The starting design is a 122-residue nanobody (VHH) that sits across a strand and a helix of its target, a DUF1508 domain-containing protein, using both its CDR loops and its framework. All structures and outcomes here are computed predictions, and none has been tested experimentally.

Target sequence: MSLKWINESKSNPGFSVYHATPSRDSGVLYVIRQKRKTKDFTPTGWRLFVRPKPGVALSTIYVADSLKEAKEFADKWEEIASGSS

Starting design: QVQLQESGGGLVQPGGSLRLSCAASGYTDRVLRMNWVRQAPGEGREWVSGIKASNGETYYADSVKGRFTIARDNVKNTLYLLMDSLKSDDTAVYYCARFSRSYRTGKLVAYWGQGTQVTVSS

Predicted complex (target, then binder):
């Protein structure tokens, strides 16, 4: 099972941001985020966050070297959370 | 194949402390992330804390930040969760979870323990 990611970068100036919610009715939100390169900043990773249920703050669960890796980790994390291992 | 075994759970009073352990055996893959995850009765699984294996960087859910401490012992291949200032909402089964990358296939592999019960009751 793979999460479907929606690009939310336009709503978050200065960042590349992706959101995914599982197809199951869970209230879980996954966020992948990287601050974009500027003259004074070079990004060093893609942060993967989870909100495990509504009303809880996002928590970082992984820092990936690429967007693809962050998505792969999120898919595996969701597999564990849903009980499908 | 990696086997993970949690221990150290129990019954404690609010404000109490516990130390959970997760012993790993039989692993050969590159470890990427070691985590604690909990499941309260009637709830989904909730990520609690993690360590990035490559650099030791630690992460905490906001609900436990400042009260819990994750640590590892690479010689004993054991992950710890030190829990202080325990509250009734910390009552859950606590699992360790390990994410590794297979050297043979390059794919992400997940390992999951059997869990240890923590009950915080007045």
């Amino acid at each position: 099972m793979s999460l479907k990611w929606i690009n939310e970068s336009k709503s978050n100036p200065g960042f590349s941001v992706y959101h995914a919610t599982p197809s199951r009715d869970s209230g879980v939100l996954y966020v992948i985020r990287q601050k974009r390169k500027t003259k004074d900043f070079t990004p060093t990773g893609w942060r993967l966050f989870v909100r495990p249920k509504p009303g809880v703050a996002l928590s970082t669960i992984y820092v990936a070297d690429s967007l693809k890796e962050a998505k792969e980790f999120a898919d595996k994390w969701e597999e564990i959370a849903s009980g499908s291992s | 194949q990696v086997q993970l075994q949690e221990s150290g759970g129990g019954l404690v009073q609010p404000g109490g402390s516990l130390r959970l352990s997760c012993a790993a055996s039989g692993y050969t893959d590159r470890v990427l992330r070691m985590n604690w995850v909990r499941q309260a009765p009637g709830e989904g699984r909730e990520w609690v804390s993690g360590i990035k294996a490559s650099n030791g960087e630690t992460y905490y859910a906001d609900s436990v930040k400042g009260r819990f401490t994750i640590a590892r012992d690479n010689v004993k291949n054991t992950l710890y969760l030190l829990m202080d200032s325990l509250k009734s909402d910390d009552t859950a089964v606590y699992y360790c979870a390990r994410f590794s990358r297979s050297y043979r296939t390059g794919k992400l592999v997940a390992y999951w323990g059997q869990g240890t019960q923590v009950t915080v009751s007045s």

Numbering is sequential along each chain and follows no antibody scheme. On the target's helix, binder F99 in CDR3 lies against F73, K76, W77 and I80, with binder N35, V37, L108, A110 and W112 around the same patch. Binder R101 forms salt bridges with target E69 and E72. Along the strand, binder R33, W47 and Y59 cover target S59 through V63. Each step is compared with the reference, the best design up to that point.

## Step 1: R33Q

The CDR1 mutation R33Q ranks better and becomes the reference. Like the arginine, the glutamine hydrogen-bonds to the backbone of target I61 and rests against target Y62 and F73. Binder K52 and Y59 gain contacts along the strand, while binder W47 loses target T60. A shorter, neutral side chain may let CDR2 settle closer.

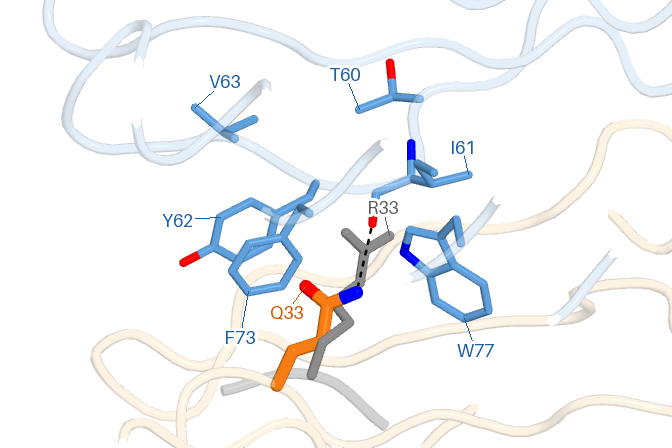
R33Q among target I61, Y62 and F73, with the old side chain in gray, the new one in orange and target residues in blue. Dashes in these pictures mark polar contacts in a single prediction; the description keeps to bonds found in a majority of the models.

## Step 2: E57D

E57D, in CDR2, is predicted to be harmless but brings no gain, so the reference stays. The glutamate forms a salt bridge with target R47, which the shorter aspartate apparently cannot reach. Binder Y59 also loses some of its hold on the strand. The salt bridge seems dispensable in this design.

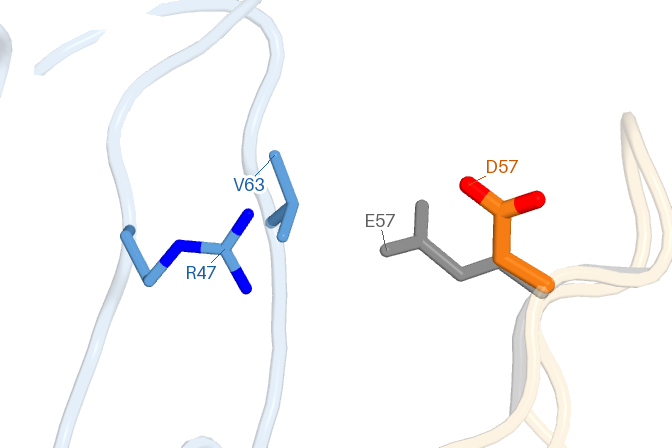
E57D beside target R47 and V63.

## Step 3: F99W, R101S and L108H

Together, the CDR3 mutations F99W, R101S and L108H rank worse and are dropped. The tryptophan picks up target Y62 and E72 but leaves W77 and I80. The serine gives up the salt bridges to target E69 and E72, and the histidine meets those acids in place of target F73 and K76. Poorer hydrophobic coverage and lost charge pairing are both plausible causes, and this step cannot separate them.

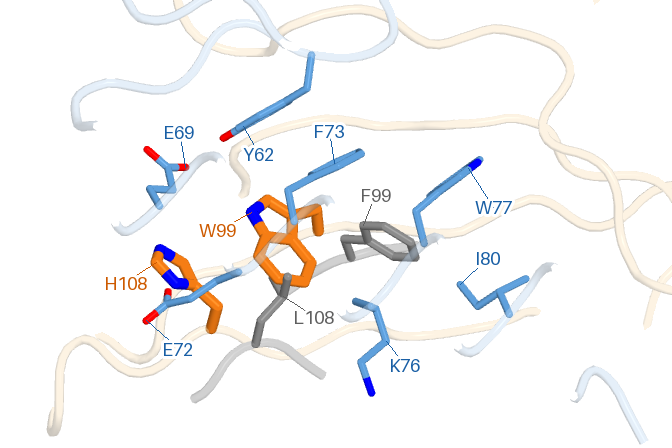
F99W and L108H with target Y62, E69, E72, F73, K76, W77 and I80.

## Step 4: F99N

F99N is predicted to be harmful and is not kept. Where phenylalanine spans target F73, K76, W77 and I80, asparagine reaches only F73, and binder V37 also comes away from target W77. A small polar amide is probably a poor filler for this largely nonpolar patch.

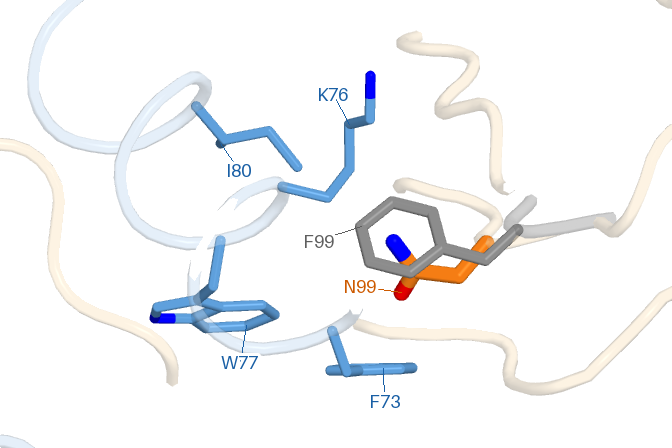
F99N against target F73, K76, W77 and I80.

## Step 5: R104E

Reversing a CDR3 charge with R104E makes no real difference, and the reference stands. Neither side chain holds a contact with the target, which likely explains the tolerance.

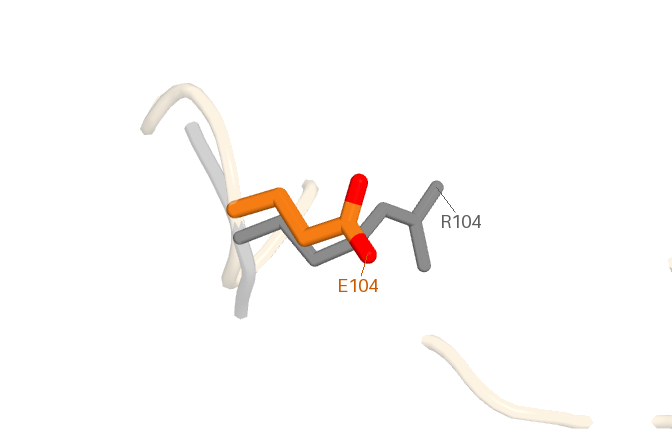
R104E, with no target residue near enough to draw.

## Step 6: Q33F, E57M and L108I

The combination of Q33F, E57M and L108I ranks about level with the reference and is not adopted. Binder F33 still lies against target Y62 and F73, but its ring cannot hydrogen-bond to the I61 backbone. The methionine loses the salt bridge to target R47. The isoleucine touches target E72 and F73, and its backbone hydrogen-bonds to target K76. These changes may each be minor, or they may offset one another.

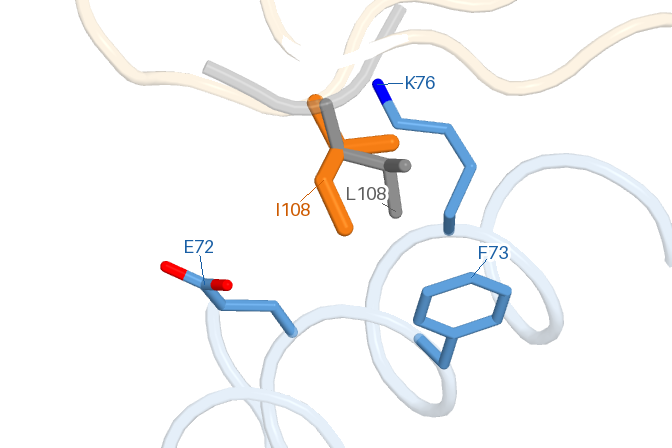
L108I beside target E72, F73 and K76.

## Step 7: T28S, E57R and K107E

T28S, E57R and K107E are predicted to be harmless as a set, leaving the reference unchanged. Binder positions 28 and 107 have no lasting contact before or after. At binder position 57, arginine only grazes target T44 and the bridge to target R47 is gone, while binder K52 and Y59 lose some strand packing. Even a reversed charge appears acceptable here, at least in this combination.

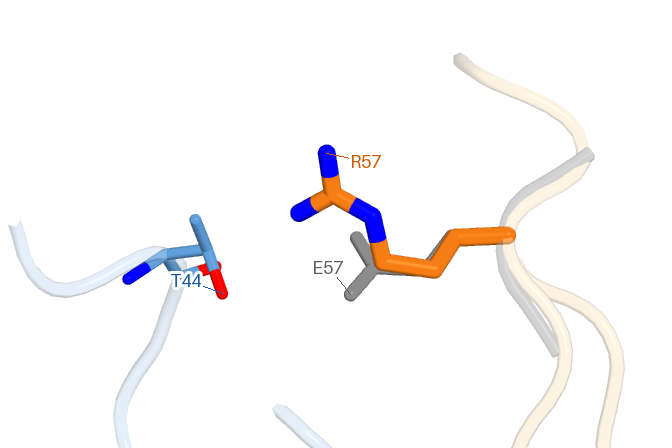
E57R near target T44, with the old binder laid onto the new pose.

## Step 8: L32F, Y59N and F99S

With L32F, Y59N and F99S, the design ranks far worse and is discarded. It can no longer be placed reliably on the target, so its contacts are unknown. In the reference, binder L32 touches target F73, binder Y59 lies along target T60 to V63, and binder F99 covers the helix patch. Shrinking aromatic residues on both strand and helix plausibly removes too much support, though no single mutation can be blamed.

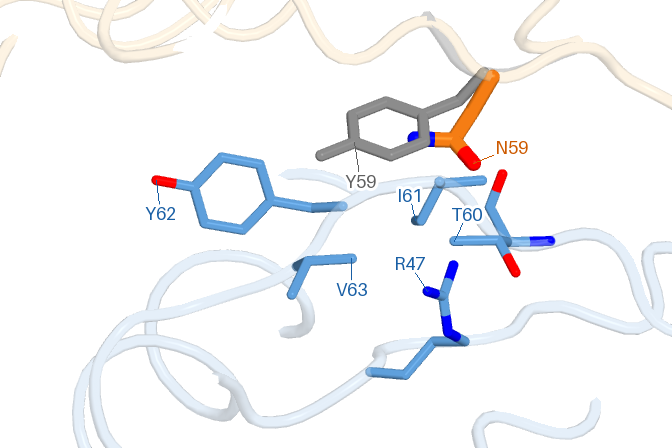
Y59N with target R47 and T60 to V63, the variant laid onto the earlier design's pose.

## Step 9: E57V

E57V leaves the ranking about where it is and is not carried forward. Valine makes no lasting contact, so the salt bridge to target R47 disappears, as does the hydrogen bond from binder Y59 to the backbone of target V63. As in step 2, neither interaction looks essential to this reference.

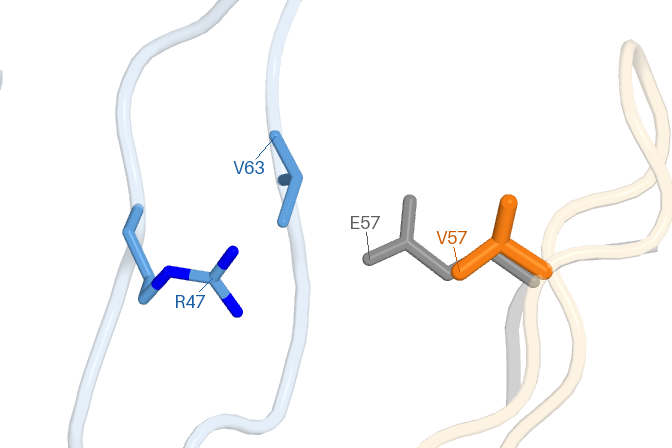
E57V beside target R47 and V63.

## Step 10: L32I, Y59F and A110M

L32I, Y59F and A110M come out neutral together, and the reference holds. Binder residue 32 shifts from target F73 to Y62. Binder F59 stays against target T60, Y62 and V63 but loses I61 and the hydrogen bond to the V63 backbone. Binder M110 reaches target I80 as binder F99 lets go of it. The ring at position 59 may matter more than its hydroxyl, although the accompanying mutations could hide a cost.

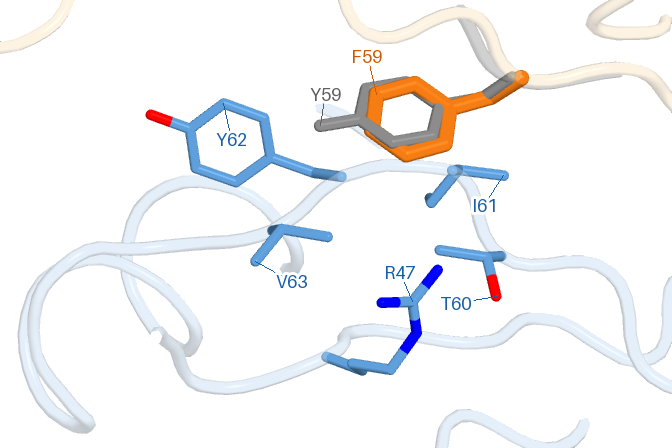
Y59F with target R47 and T60 to V63.

## Step 11: F99M

F99M is predicted to be helpful and joins R33Q in the reference. Methionine touches the same target residues as phenylalanine, F73, K76, W77 and I80, while binder Y59 loses its hydrogen bond to target V63. The contacts alone do not explain the gain. One reading, consistent with the asparagine result, is that the patch suits a sizeable nonpolar side chain, and that a flexible one fits more comfortably than a rigid ring.

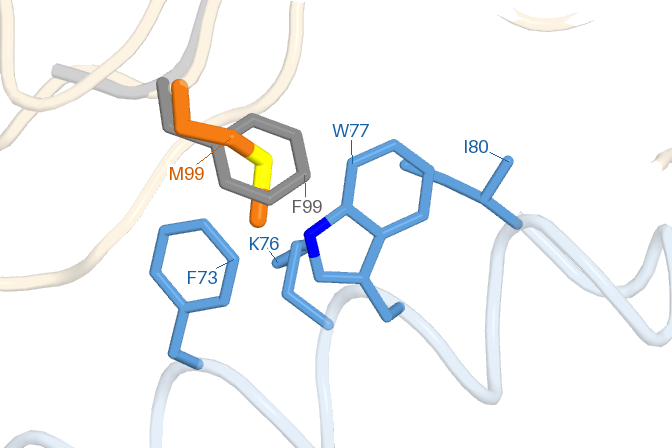
F99M against target F73, K76, W77 and I80.

## Step 12: V31T, Y103P and K107G

Adding V31T in CDR1 with Y103P and K107G in CDR3 gives a design that ranks better, and all three are carried forward. None of these positions holds a target contact before or after. Elsewhere, binder L32 gains target E69 and binder Y59 recovers its hydrogen bond to target V63. Binder V37, D62 and R101 lose their contacts with target W77, S59 and E69, respectively. Proline restricts a backbone and glycine frees it, so a change in loop shape is a reasonable guess, but the credit belongs to the set.

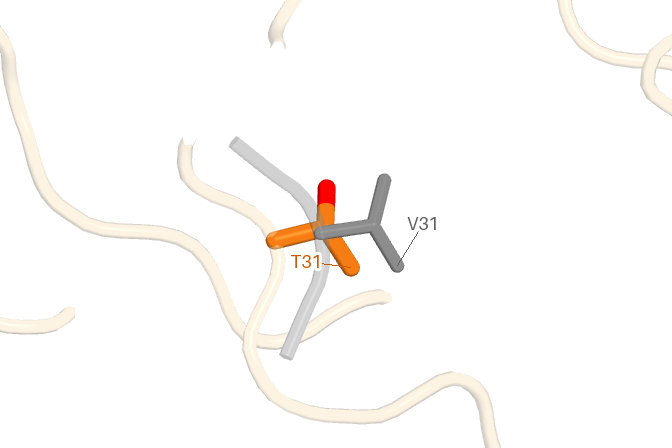
V31T, with no target residue near enough to draw.

## Step 13: L108Y

In CDR3, L108Y ranks far worse, so leucine stays. The tyrosine keeps the contacts with target E72 and K76, including the hydrogen bond from its own backbone, and adds target F73. However, binder L32 loses target Y62 and E69, and binder K52 loses its salt bridge to target D65. The larger ring may fit locally only by displacing the other loops. That would agree with isoleucine appearing in a neutral combination and histidine in a harmful one.

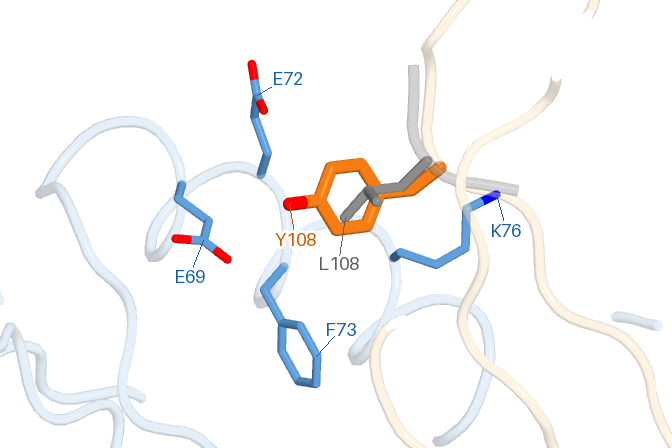
L108Y with target E69, E72, F73 and K76.

## Step 14: R101K

R101K is predicted to be very harmful and is rejected. The arginine forms a salt bridge with target E72, whereas lysine, despite carrying the same charge, finds no stable partner. Binder L32 also loses target E69. The position seems to depend on arginine's longer reach and its broad, hydrogen-bonding guanidinium group.

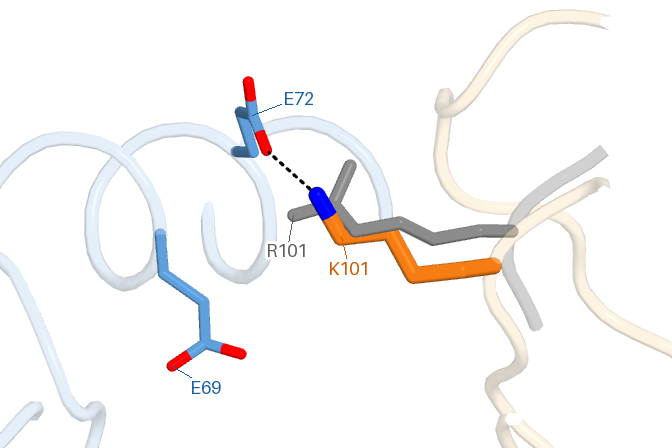
R101K beside target E69 and E72.

## Step 15: E57F

E57F ranks far worse and is set aside. In this reference the glutamate only brushes target R47 and V63, and phenylalanine makes no lasting contact. The only other change is that binder M99 gains target W77, so the contacts do not account for the large drop.

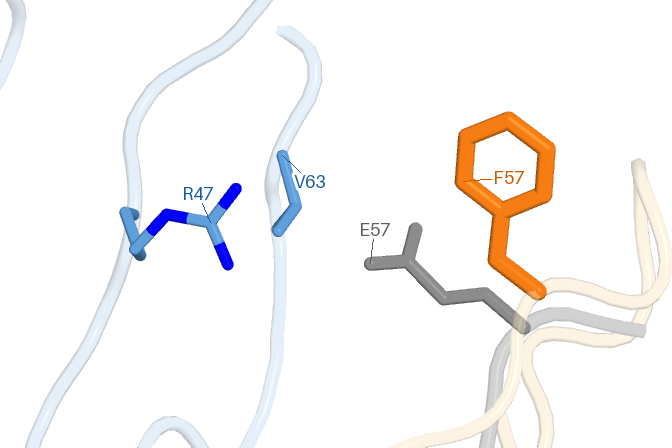
E57F near target R47 and V63.

## Step 16: K52V

The CDR2 mutation K52V is predicted to do substantial harm, and lysine is retained. The lysine lies against target Y62, hydrogen-bonds to the backbone of target V63 and forms a salt bridge with target D65. Valine keeps only the Y62 contact, and binder L32 and Y59 lose contacts too. The long chain and charged tip probably secure this end of the strand in a way a short, branched side chain cannot.

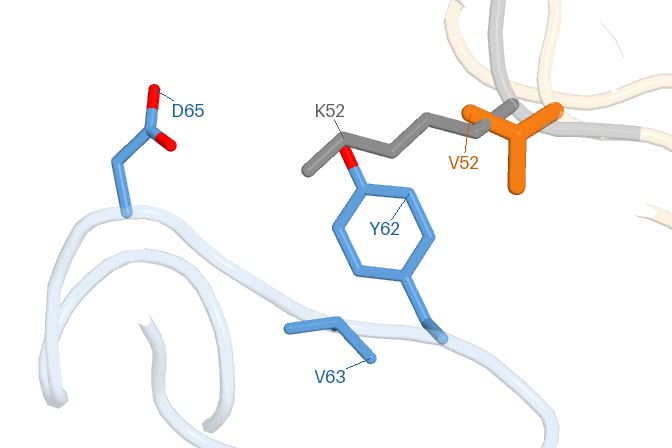
K52V with target Y62, V63 and D65.

## Step 17: E57D

Made on the current reference, E57D ranks worse and is not kept. Aspartate loses the glutamate's faint contact with target R47 and V63, which offers little explanation. The same mutation is harmless in step 2, so a tolerance seen in one design need not survive changes elsewhere.

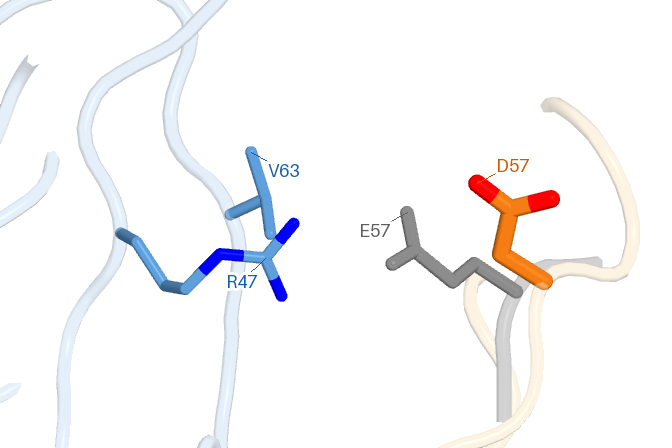
E57D near target R47 and V63.

## Step 18: V109I

V109I, in CDR3, is predicted to be harmful, and valine stays. The valine only skims target K76, and isoleucine holds no contact. Binder N35 and V37 gain target W77 and binder D62 regains target S59, while binder L32 loses target Y62 and E69. The extra methyl group may tip the nanobody toward its framework and away from CDR1.

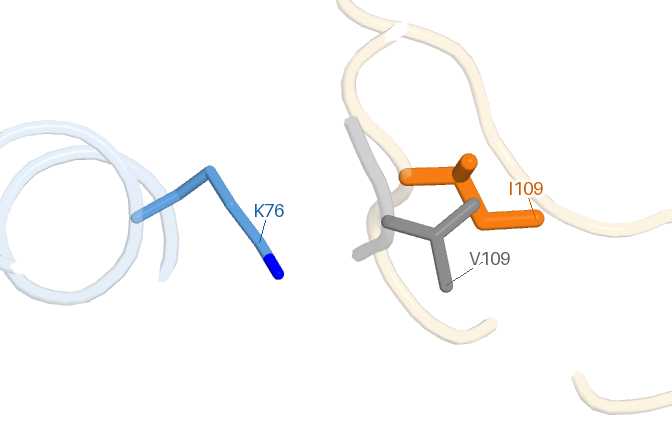
V109I beside target K76.

## The resulting design

The best design is the one from step 12, carrying V31T, R33Q, F99M, Y103P and K107G. It ranks far better than the start, and its interface is predicted with confidence.

Final design: QVQLQESGGGLVQPGGSLRLSCAASGYTDRTLQMNWVRQAPGEGREWVSGIKASNGETYYADSVKGRFTIARDNVKNTLYLLMDSLKSDDTAVYYCARMSRSPRTGGLVAYWGQGTQVTVSS

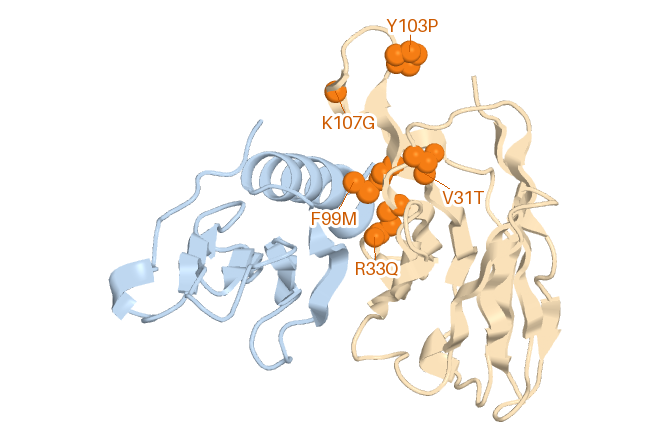
The whole final complex, with the target in pale blue, the binder in pale orange and the side chains that differ from the start as orange spheres.

## What this target wants from a binder

On the helix, the predictions favor a sizeable, flexible, nonpolar side chain at binder position 99, with methionine the best tried against target F73, K76 and I80. They favor arginine at binder 101 to pair with target E72, and a moderate aliphatic residue such as leucine at binder 108 against target E72 and K76. Binder W47 and W112 cover target W77 and I80, though neither is varied here.

On the strand, they favor glutamine over arginine at binder 33, facing the backbone of target I61, and lysine at binder 52 to reach target V63 and D65. An aromatic ring at binder 59 also seems preferred, on evidence from combined mutations only. Away from the interface, binder T31, P103 and G107 are supported as a group.

The predictions argue against small polar residues at binder 99, tyrosine at 108, lysine at 101, valine at 52 and isoleucine at 109. Binder E57 is best left alone: it accepts several replacements in the earlier reference, but in the final design aspartate ranks worse and phenylalanine far worse.